# Reading a Nanobody Interface: Variants Against PepK

## The two chains and the site

The target is PepK from Sulfolobaceae; the sequence shown may be one domain of it.

Target, PepK: MEKGLESIIKKALLEILEIYFGNSKTEKDFDKIYEDVKDSFGYARLDNIRKQLGMTEEQFYGRFREHIMKNYELIQGGQEGMILHGVLYGIIKKR

The binder is a nanobody, a single antibody domain that contacts its target mainly through three loops, CDR1, CDR2 and CDR3. Residues in both chains are numbered sequentially.

Starting nanobody: QVQLQESGGGLVQAGGSLRLSCAASGSGISLEDAGWYRQAPGKEREQVAGISNDGRPDYADSVKGRFTISRDNDTVYLQMNSLKPEDTAVYYCAAVFTLLRRGGQKAYYWGQGTQVTVSS

The predicted pose of the binder on its target:
């Protein structure tokens, strides 16, 4: 009984921490890292941006999906990225 | 499906030259931008040279004046002159293609890499 309540509280705390860490990074933080890691033609890997922000895949793509789709061209490829209509988009270039 | 294959790597003495080639295979593609990248042991992969759709080249400062990137249709070349031991690395070709069959979507591919070793 006591372990059940402790487990519920622990899960709630972990969820709050995940939301907090996911919301602590802004679109400006994203764009700054993009500028740091893009190649000379403006192509950048999403996994590189995510890792430099120190975010998990769930945090990163959950936080930035709309920002990416609005402001960046999605390019098929890479090893990690957004899956749209069964296609992996792991590379971006600013519009 | 597009595949990129590098060739032309090998062992060369300092001051020597090598010419790398990157051939694309696939149908219904148009080469947009391409580049050569290298990764030395224990270092991050870095862009060495790039060439845009319109043929405009760009170079890292460390190779400017020694390396020349060029393209001929879907083949990309890197002429490397005056090679130095610090040029030793695995060299990768990477390119962006427009997929002509499906509305002009762009796709990014890497090659497998070719070893360049420059001995002193």
């Amino acid at each position: 009984m006591e372990k059940g309540l402790e487990s519920i509280i622990k899960k709630a705390l972990l969820e709050i921490l995940e939301i907090y860490f996911g919301n602590s990074k802004t679109e400006k933080d994203f764009d700054k890292i993009y500028e740091d890691v893009k190649d000379s033609f403006g192509y950048a890997r999403l996994d590189n941006i995510r890792k430099q922000l120190g975010m998990t895949e769930e945090q990163f793509y959950g936080r930035f999906r709309e920002h990416i789709m609005k402001n960046y061209e999605l390019i098929q490829g890479g090893q990690e990225g957004m899956i749209l209509h069964g296609v992996l988009y792991g590379i971006i270039k600013k519009r | 499906q597009v595949q990129l294959q590098e060739s032309g790597g090998g062992l060369v003495q300092a001051g020597g030259s090598l010419r790398l080639s990157c051939a694309a295979s696939g149908s219904g593609i148009s080469l947009e931008d391409a580049g050569w990248y290298r990764q030395a042991p224990g270092k991050e992969r870095e862009q060495v040279a790039g060439i845009s759709n319109d043929g405009r080249p760009d170079y890292a400062d460390s190779v400017k004046g020694r390396f020349t990137i060029s393209r001929d249709n879907d083949t990309v070349y890197l002429q490397m002159n005056s090679l130095k031991p610090e040029d030793t690395a695995v060299y990768y070709c990477a390119a962006v293609f427009t997929l002509l069959r499906r509305g002009g979507q762009k796709a990014y591919y890497w090659g497998q890499g070719t070893q360049v070793t420059v001995s002193s």

Every structure and outcome here was computed, not measured: the binding changes reflect how a structure prediction model rated each variant's interface.

The site on PepK had two parts. One was a loop running from Asp39 through Ser40 and Phe41 to Tyr43. The other was a set of strands presenting Glu73, Leu74, Ile75, Gln76, Tyr89, Ile91 and Lys93. In the starting design, binder Asp33 in CDR1 packed on Phe41 and Tyr43 and hydrogen-bonded to Tyr43. Framework residues Tyr37 and Gln47 hydrogen-bonded to Asp39 and Ser40. In CDR3, Lys106 formed a salt bridge with Glu73, while the backbones of Lys106 and Tyr108 paired with that of Gln76.

Each variant was compared with the baseline, the best design so far. Only a variant predicted to bind more tightly replaced it.

## CDR2 and the Phe41 loop

The first variant was G50E/A107G. Binder Gly50, in CDR2, only brushed Phe41, while Ala107, in CDR3, packed on Gln76. Predicted binding was essentially unchanged, so the starting design stayed the baseline. Glu50 packed on Phe41 and hydrogen-bonded to Ser40, but sat near Asp39, which is also negative. The hydrogen bonds from Tyr37 and Gln47 were lost, and Gly107 had little grip on Gln76. Gains and losses probably offset each other.

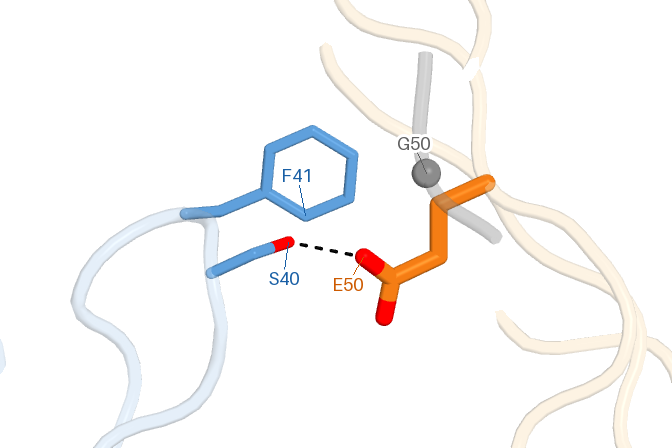
Close-up of G50E, with the old side chain gray, the new one orange, and the target's Ser40 and Phe41 blue. Each close-up shows one of several predicted models, with close polar atoms joined by dashes; the text goes by what most predictions agree on, which may be fewer bonds.

Next came A34V/S52T. Ala34, in CDR1, grazed Phe41, and Ser52, in CDR2, packed on it. The variant was predicted to bind about as well as the baseline, which was kept. Val34 still only grazed Phe41, and Thr52 packed there as Ser52 had. Both swaps were small, which probably explains the small effect.

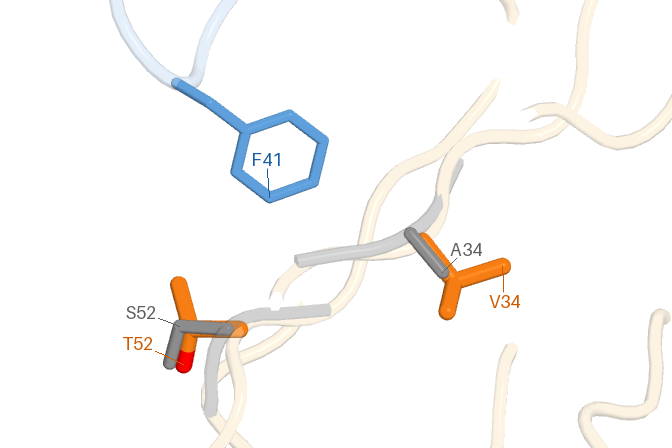
Close-up of A34V and S52T beside the target's Phe41.

A34L/S52A tested the same two positions with a larger side chain at 34 and a smaller one at 52. Again the model predicted no real change, and the baseline stood. Leu34 made no firmer contact than Ala34. Ala52 lost most of the packing on Phe41, while Gln105 gained a hydrogen bond to the backbone of Leu74. The packing from Ser52 may have contributed little.

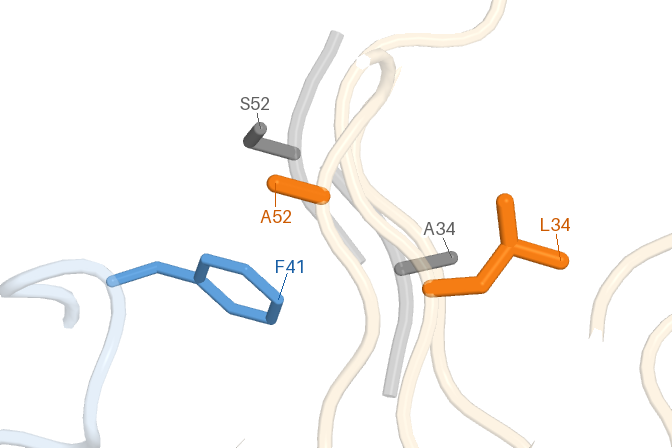
Close-up of A34L and S52A beside the target's Phe41.

G50P/Y108L paired a CDR2 swap with one in CDR3. Tyr108 packed on Ile91, and its backbone hydrogen-bonded to that of Gln76. Predicted binding held level, so neither swap was carried forward. Leu108 kept both contacts, as a greasy side chain could. Pro50 packed on Phe41, and Asp33 formed a salt bridge with Lys93, but Tyr37 lost its bond to Asp39. The gains brought no predicted advantage.

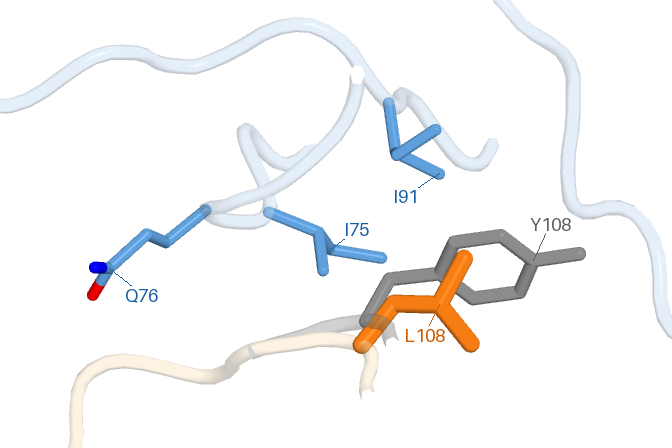
Close-up of Y108L, with the target's Ile75, Gln76 and Ile91.

## CDR3 and the Gln76 strand

A34V/R102Q brought back Val34 and changed Arg102, a CDR3 residue without a steady target contact. This variant was predicted to bind more tightly and became the new baseline. Val34 still merely grazed Phe41, Gln102 lightly touched Gln76, and Ala107 lost its packing there. These contacts do not explain the improvement, and the pair does not show which swap mattered.

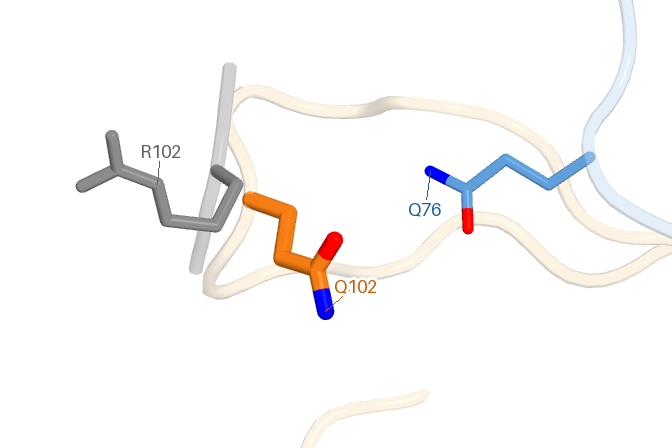
Close-up of R102Q beside the target's Gln76.

V96I/Y108F made two conservative changes to that baseline. Val96 packed on Tyr43; Tyr108 packed on Ile91 and paired through its backbone with Gln76. The variant was predicted to bind more weakly and was dropped. Both new residues kept those contacts. Gln105 exchanged its hydrogen bond to Tyr89 for one to the backbone of Leu74. Nothing in these contacts clearly accounts for the loss.

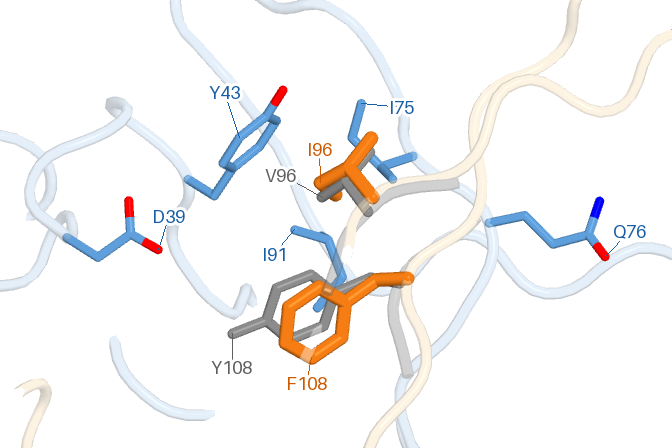
Close-up of V96I and Y108F, with the target's Asp39, Tyr43, Ile75, Gln76 and Ile91.

S52A/K106G/Y108T reached further. Ser52 now only skimmed Phe41. Lys106 packed on Ile75, held its salt bridge with Glu73 and paired through its backbone with Gln76; Tyr108 was as before. Predicted binding became much weaker, and the baseline remained. The model could not place this variant reliably against PepK, so its new contacts cannot be read. Losing the positive charge opposite Glu73 and the aromatic ring near Ile91 is a plausible cause, though the three swaps were not separated.

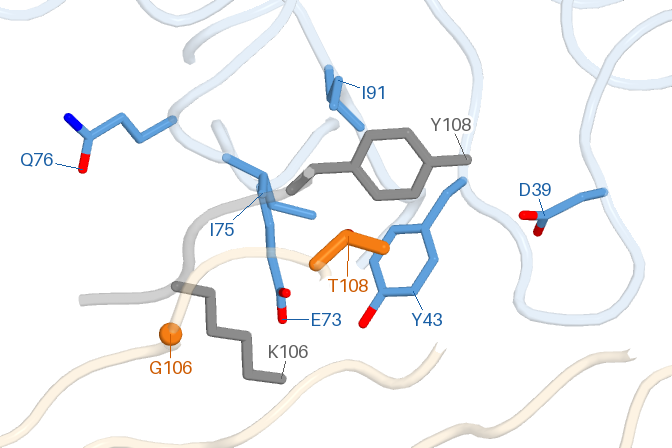
Close-up of K106G and Y108T, with the target's Asp39, Tyr43, Glu73, Ile75, Gln76 and Ile91.

## CDR1 and its neighbors at Asp39, Phe41 and Tyr43

G35Y/G50S/L99S changed all three CDRs. Gly35 and Gly50 brushed Phe41, and Leu99 brushed Gln76. The model predicted much weaker binding, so the baseline was unchanged. Tyr35 hydrogen-bonded to Asp39 and packed on Asp39 and Phe41, and Ser50 packed on Phe41. However, Ser99 lost its touch on Gln76, and the hydrogen bonds from Tyr37 and Gln47 disappeared. The contacts do not show which swap did the damage.

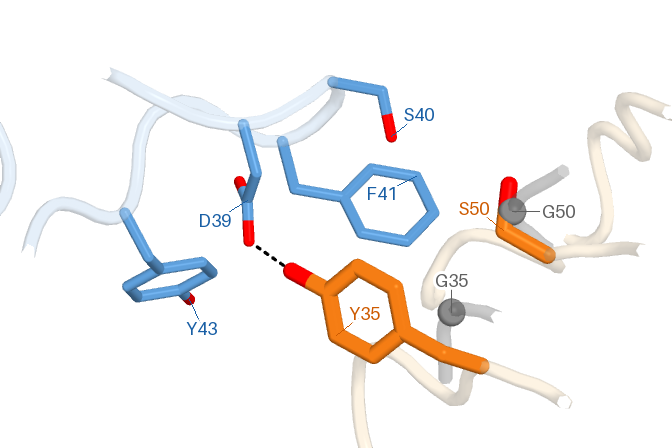
Close-up of G35Y and G50S, with the target's Asp39, Ser40, Phe41 and Tyr43.

S52R/V96P put a long, charged side chain at a position that skimmed Phe41, and a proline where Val96 packed on Tyr43. It was predicted to bind more weakly and was set aside. Arg52 packed on Phe41 and hydrogen-bonded to the backbone of Ser40; Pro96 still packed on Tyr43. Yet Asp33 lost its contacts with Tyr43, and Lys106 lost its salt bridge with Glu73. Those losses probably outweighed the gains.

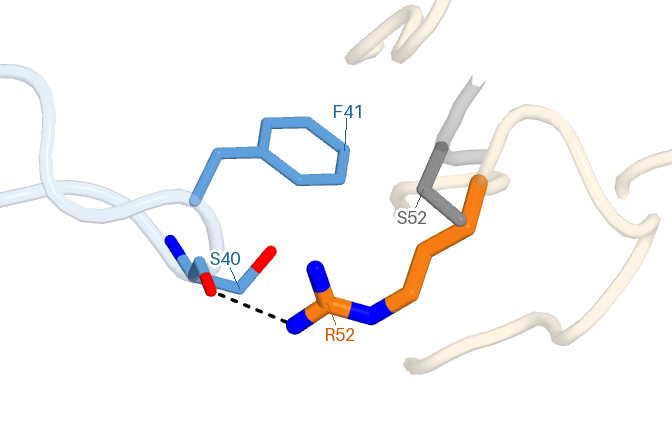
Close-up of S52R beside the target's Ser40 and Phe41.

D33Y/Q105D changed Asp33, which packed on Phe41 and Tyr43 and hydrogen-bonded to Tyr43, together with Gln105, which hydrogen-bonded to Tyr89. Predicted binding barely moved, and the baseline was retained. Tyr33 kept the packing on both aromatic residues but not the hydrogen bond. Asp105 bonded to both Gln76 and Tyr89. Retained packing may have helped make up for the bond lost at position 33.

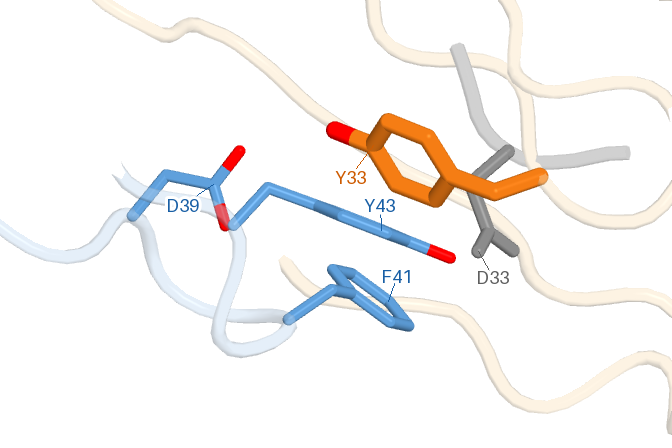
Close-up of D33Y, with the target's Asp39, Phe41 and Tyr43.

D33N/Y108L removed the charge at 33 and the ring at 108. Their starting contacts were Asp33's with Phe41 and Tyr43, and Tyr108's with Ile91 and Gln76. This variant was predicted to bind more weakly, leaving the baseline in place. Asn33 kept the hydrogen bond to Tyr43 but lost the packing there. Leu108 kept its listed contacts. The lost packing may have contributed, but the effects of the two swaps cannot be separated.

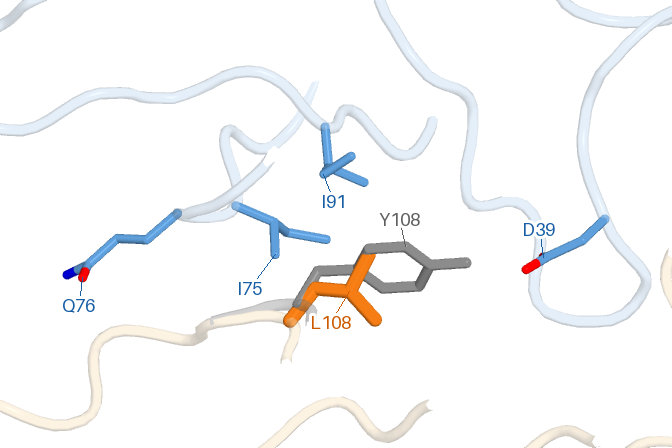
Close-up of Y108L, with the target's Asp39, Ile75, Gln76 and Ile91.

D33W/Q105E offered a larger ring at 33 and a negative charge at 105, in place of the same Asp33 and Gln105 contacts. Weaker binding was predicted here too, and the baseline carried on. Trp33 packed on Phe41 but lost both contacts with Tyr43, while Glu105 bonded to Gln76 and Tyr89. Loss of the Tyr43 contacts is the likelier reason, since Glu105 made the same kinds of contact that Asp105 had.

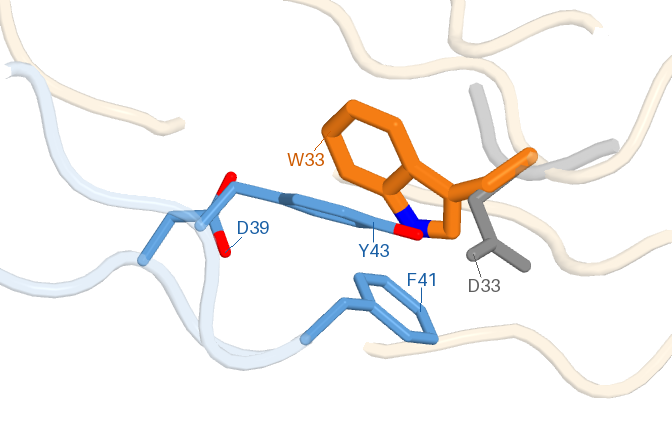
Close-up of D33W, with the target's Asp39, Phe41 and Tyr43.

## Position 108 and the Ser40 edge

S30I/Y108W paired Ser30, a CDR1 residue with no steady target contact, with Tyr108, which packed on Ile91 and bonded through its backbone to Gln76. The variant was predicted to bind more tightly, and both swaps entered the baseline. Trp108 kept the earlier contacts and also packed on Tyr43; Ala107 regained packing on Gln76. The larger aromatic surface probably helped, although S30I was not tested separately. Ile30 made no steady contact.

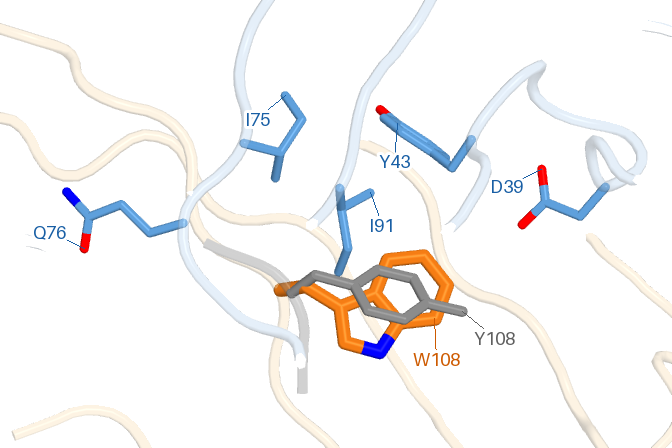
Close-up of Y108W, with the target's Asp39, Tyr43, Ile75, Gln76 and Ile91.

E32L/D58T changed Glu32, which had no steady target contact, and Asp58, a CDR2 residue packed on Ser40. The model saw no meaningful difference, so the baseline stayed put. Thr58 retained the packing and added a hydrogen bond to Ser40. Leu32 remained without steady contact, and Ala107 lost its packing on Gln76. That loss may have offset the new bond.

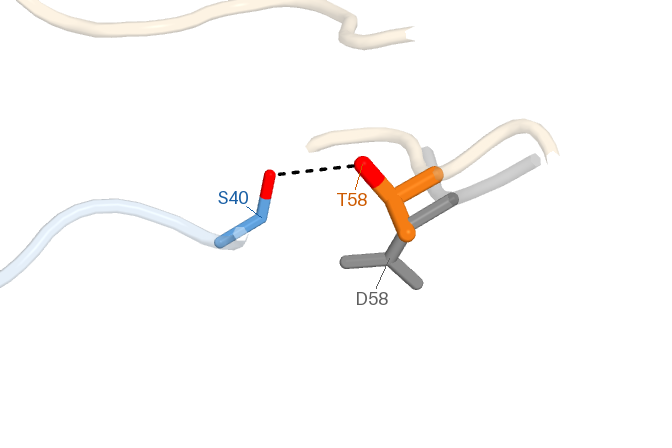
Close-up of D58T beside the target's Ser40.

I29T/D58T/T98R tried Thr58 in different company. Ile29 and Thr98 had no steady target contact, and Asp58 packed on Ser40. Tighter binding was predicted, and all three swaps were carried forward. Thr58 packed on Ser40 and hydrogen-bonded to it, while Gln47 also packed there. Gln105 packed on Gln76 and bonded to the backbone of Leu74. The added polar contacts may have helped, but the gain belongs to the combination.

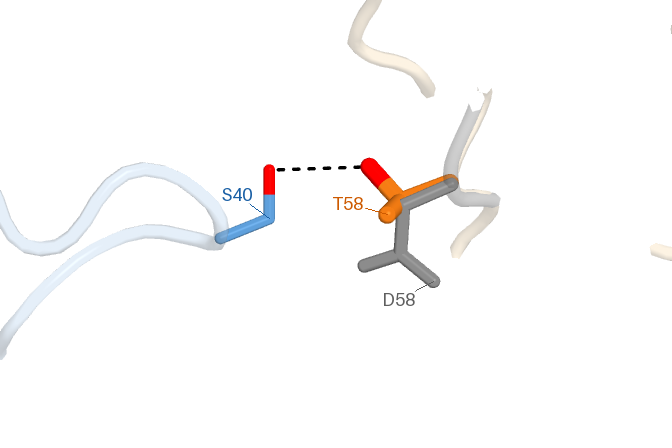
Close-up of D58T beside the target's Ser40.

T58D/A107V restored Asp58 and enlarged Ala107, which now only touched Ile75 and Gln76. The result was a prediction of weaker binding, and the baseline held. Asp58 still packed on Ser40 but lost the hydrogen bond. Val107 packed on Gln76, yet Gln102 lost its bond to Gln76, and Gln105 its bond to the Leu74 backbone. Fewer polar contacts probably contributed to the decline.

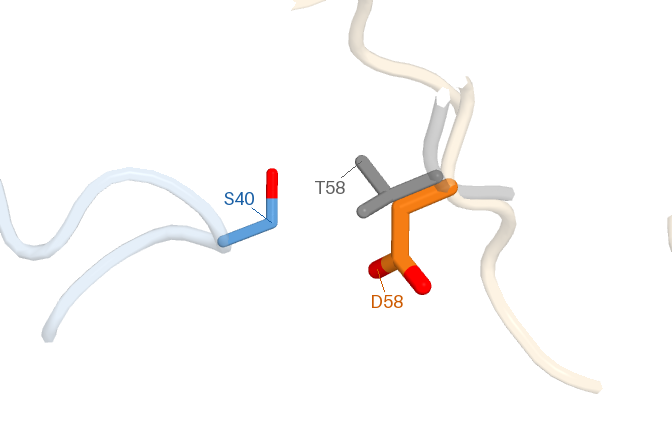
Close-up of T58D beside the target's Ser40.

## The CDR3 strand and the CDR1 center

Q105H/A107Q altered two CDR3 neighbors. Gln105 packed on Gln76 and hydrogen-bonded to the Leu74 backbone; Ala107 lightly touched Ile75 and Gln76. Much weaker binding was predicted, and neither swap was kept. His105 only brushed Tyr89. Gln107 packed on Gln76, but Gln102 lost its hydrogen bond there. Losing polar contacts along the strand is a reasonable explanation, without singling out either swap.

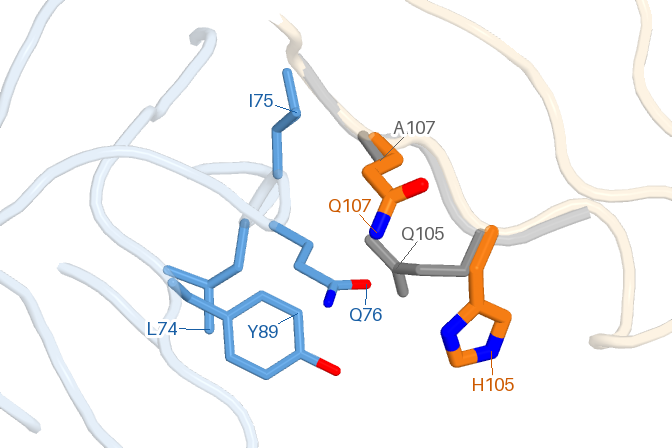
Close-up of Q105H and A107Q, with the target's Leu74, Ile75, Gln76 and Tyr89.

G35F/I51V changed Gly35 in CDR1 and Ile51 in CDR2, both of which just grazed Phe41. This variant was predicted to bind more tightly and became the baseline. Phe35 packed on Phe41 and Tyr43, while Val51 changed little. Gln47 now hydrogen-bonded to Asp39, replacing its bonds to Ser40, and Tyr37 lost its bond to Asp39. The new aromatic packing probably outweighed those losses, though the swaps came together.

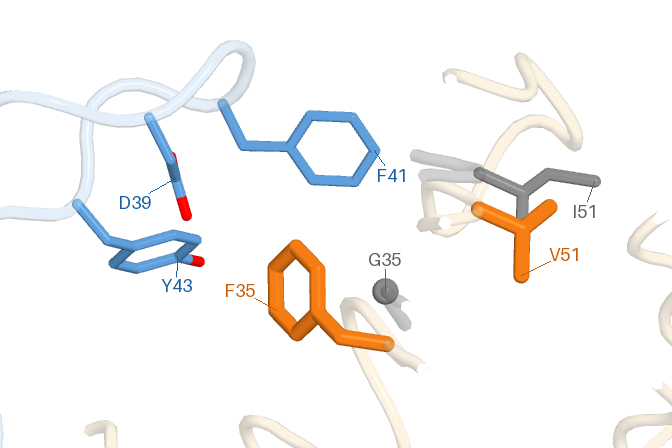
Close-up of G35F and I51V, with the target's Asp39, Phe41 and Tyr43.

## The complete interface

That last variant was the best overall, and it was predicted to bind much more tightly than the starting design.

Final nanobody: QVQLQESGGGLVQAGGSLRLSCAASGSGTILEDVFWYRQAPGKEREQVAGVSNDGRPTYADSVKGRFTISRDNDTVYLQMNSLKPEDTAVYYCAAVFRLLRQGGQKAWYWGQGTQVTVSS

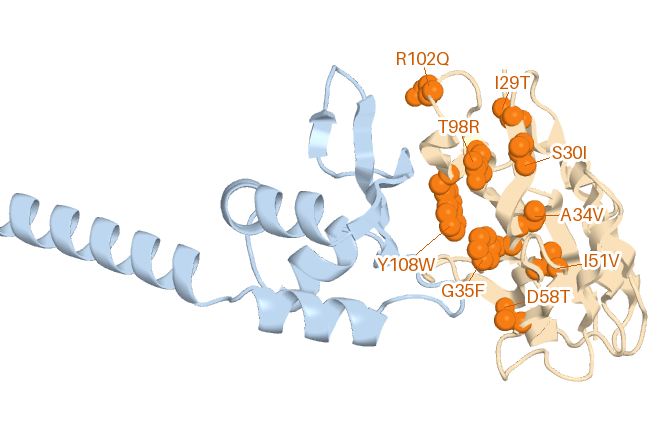
The whole final complex, with the target pale blue, the binder pale orange, and side chains that differ from the start shown as orange spheres.

## What this target wants from a binder

The predictions favored aromatic surface against PepK's Phe41 and Tyr43. Phe35 and Trp108 supplied it in the final design, but Tyr35 appeared in a much weaker triple variant, so a ring at 35 was not sufficient by itself. At position 33, contact with Tyr43 seemed worth protecting: Asp was retained, Tyr held level, and Asn and Trp appeared in weaker variants.

Along the strands, the favored pattern was a positive Lys106 opposite Glu73, with polar Gln102 and Gln105 near Gln76 and Leu74. Replacing Lys106 was tried only within a triple variant, so its separate importance remains uncertain. A small Ala107 was retained; Val and Gln each packed on Gln76, but in variants that lost polar contacts nearby.

At the Ser40 edge, Thr58 offered both packing and a hydrogen bond, though its benefit depended on the accompanying swaps. Position 52 tolerated Thr or Ala in level pairs, so its exact side chain seemed less critical.

The predictions therefore favor building aromatic packing around Phe41 and Tyr43 while preserving the polar strand contacts. They caution against judging a swap by its new contact alone, because several variants gained one contact while losing others.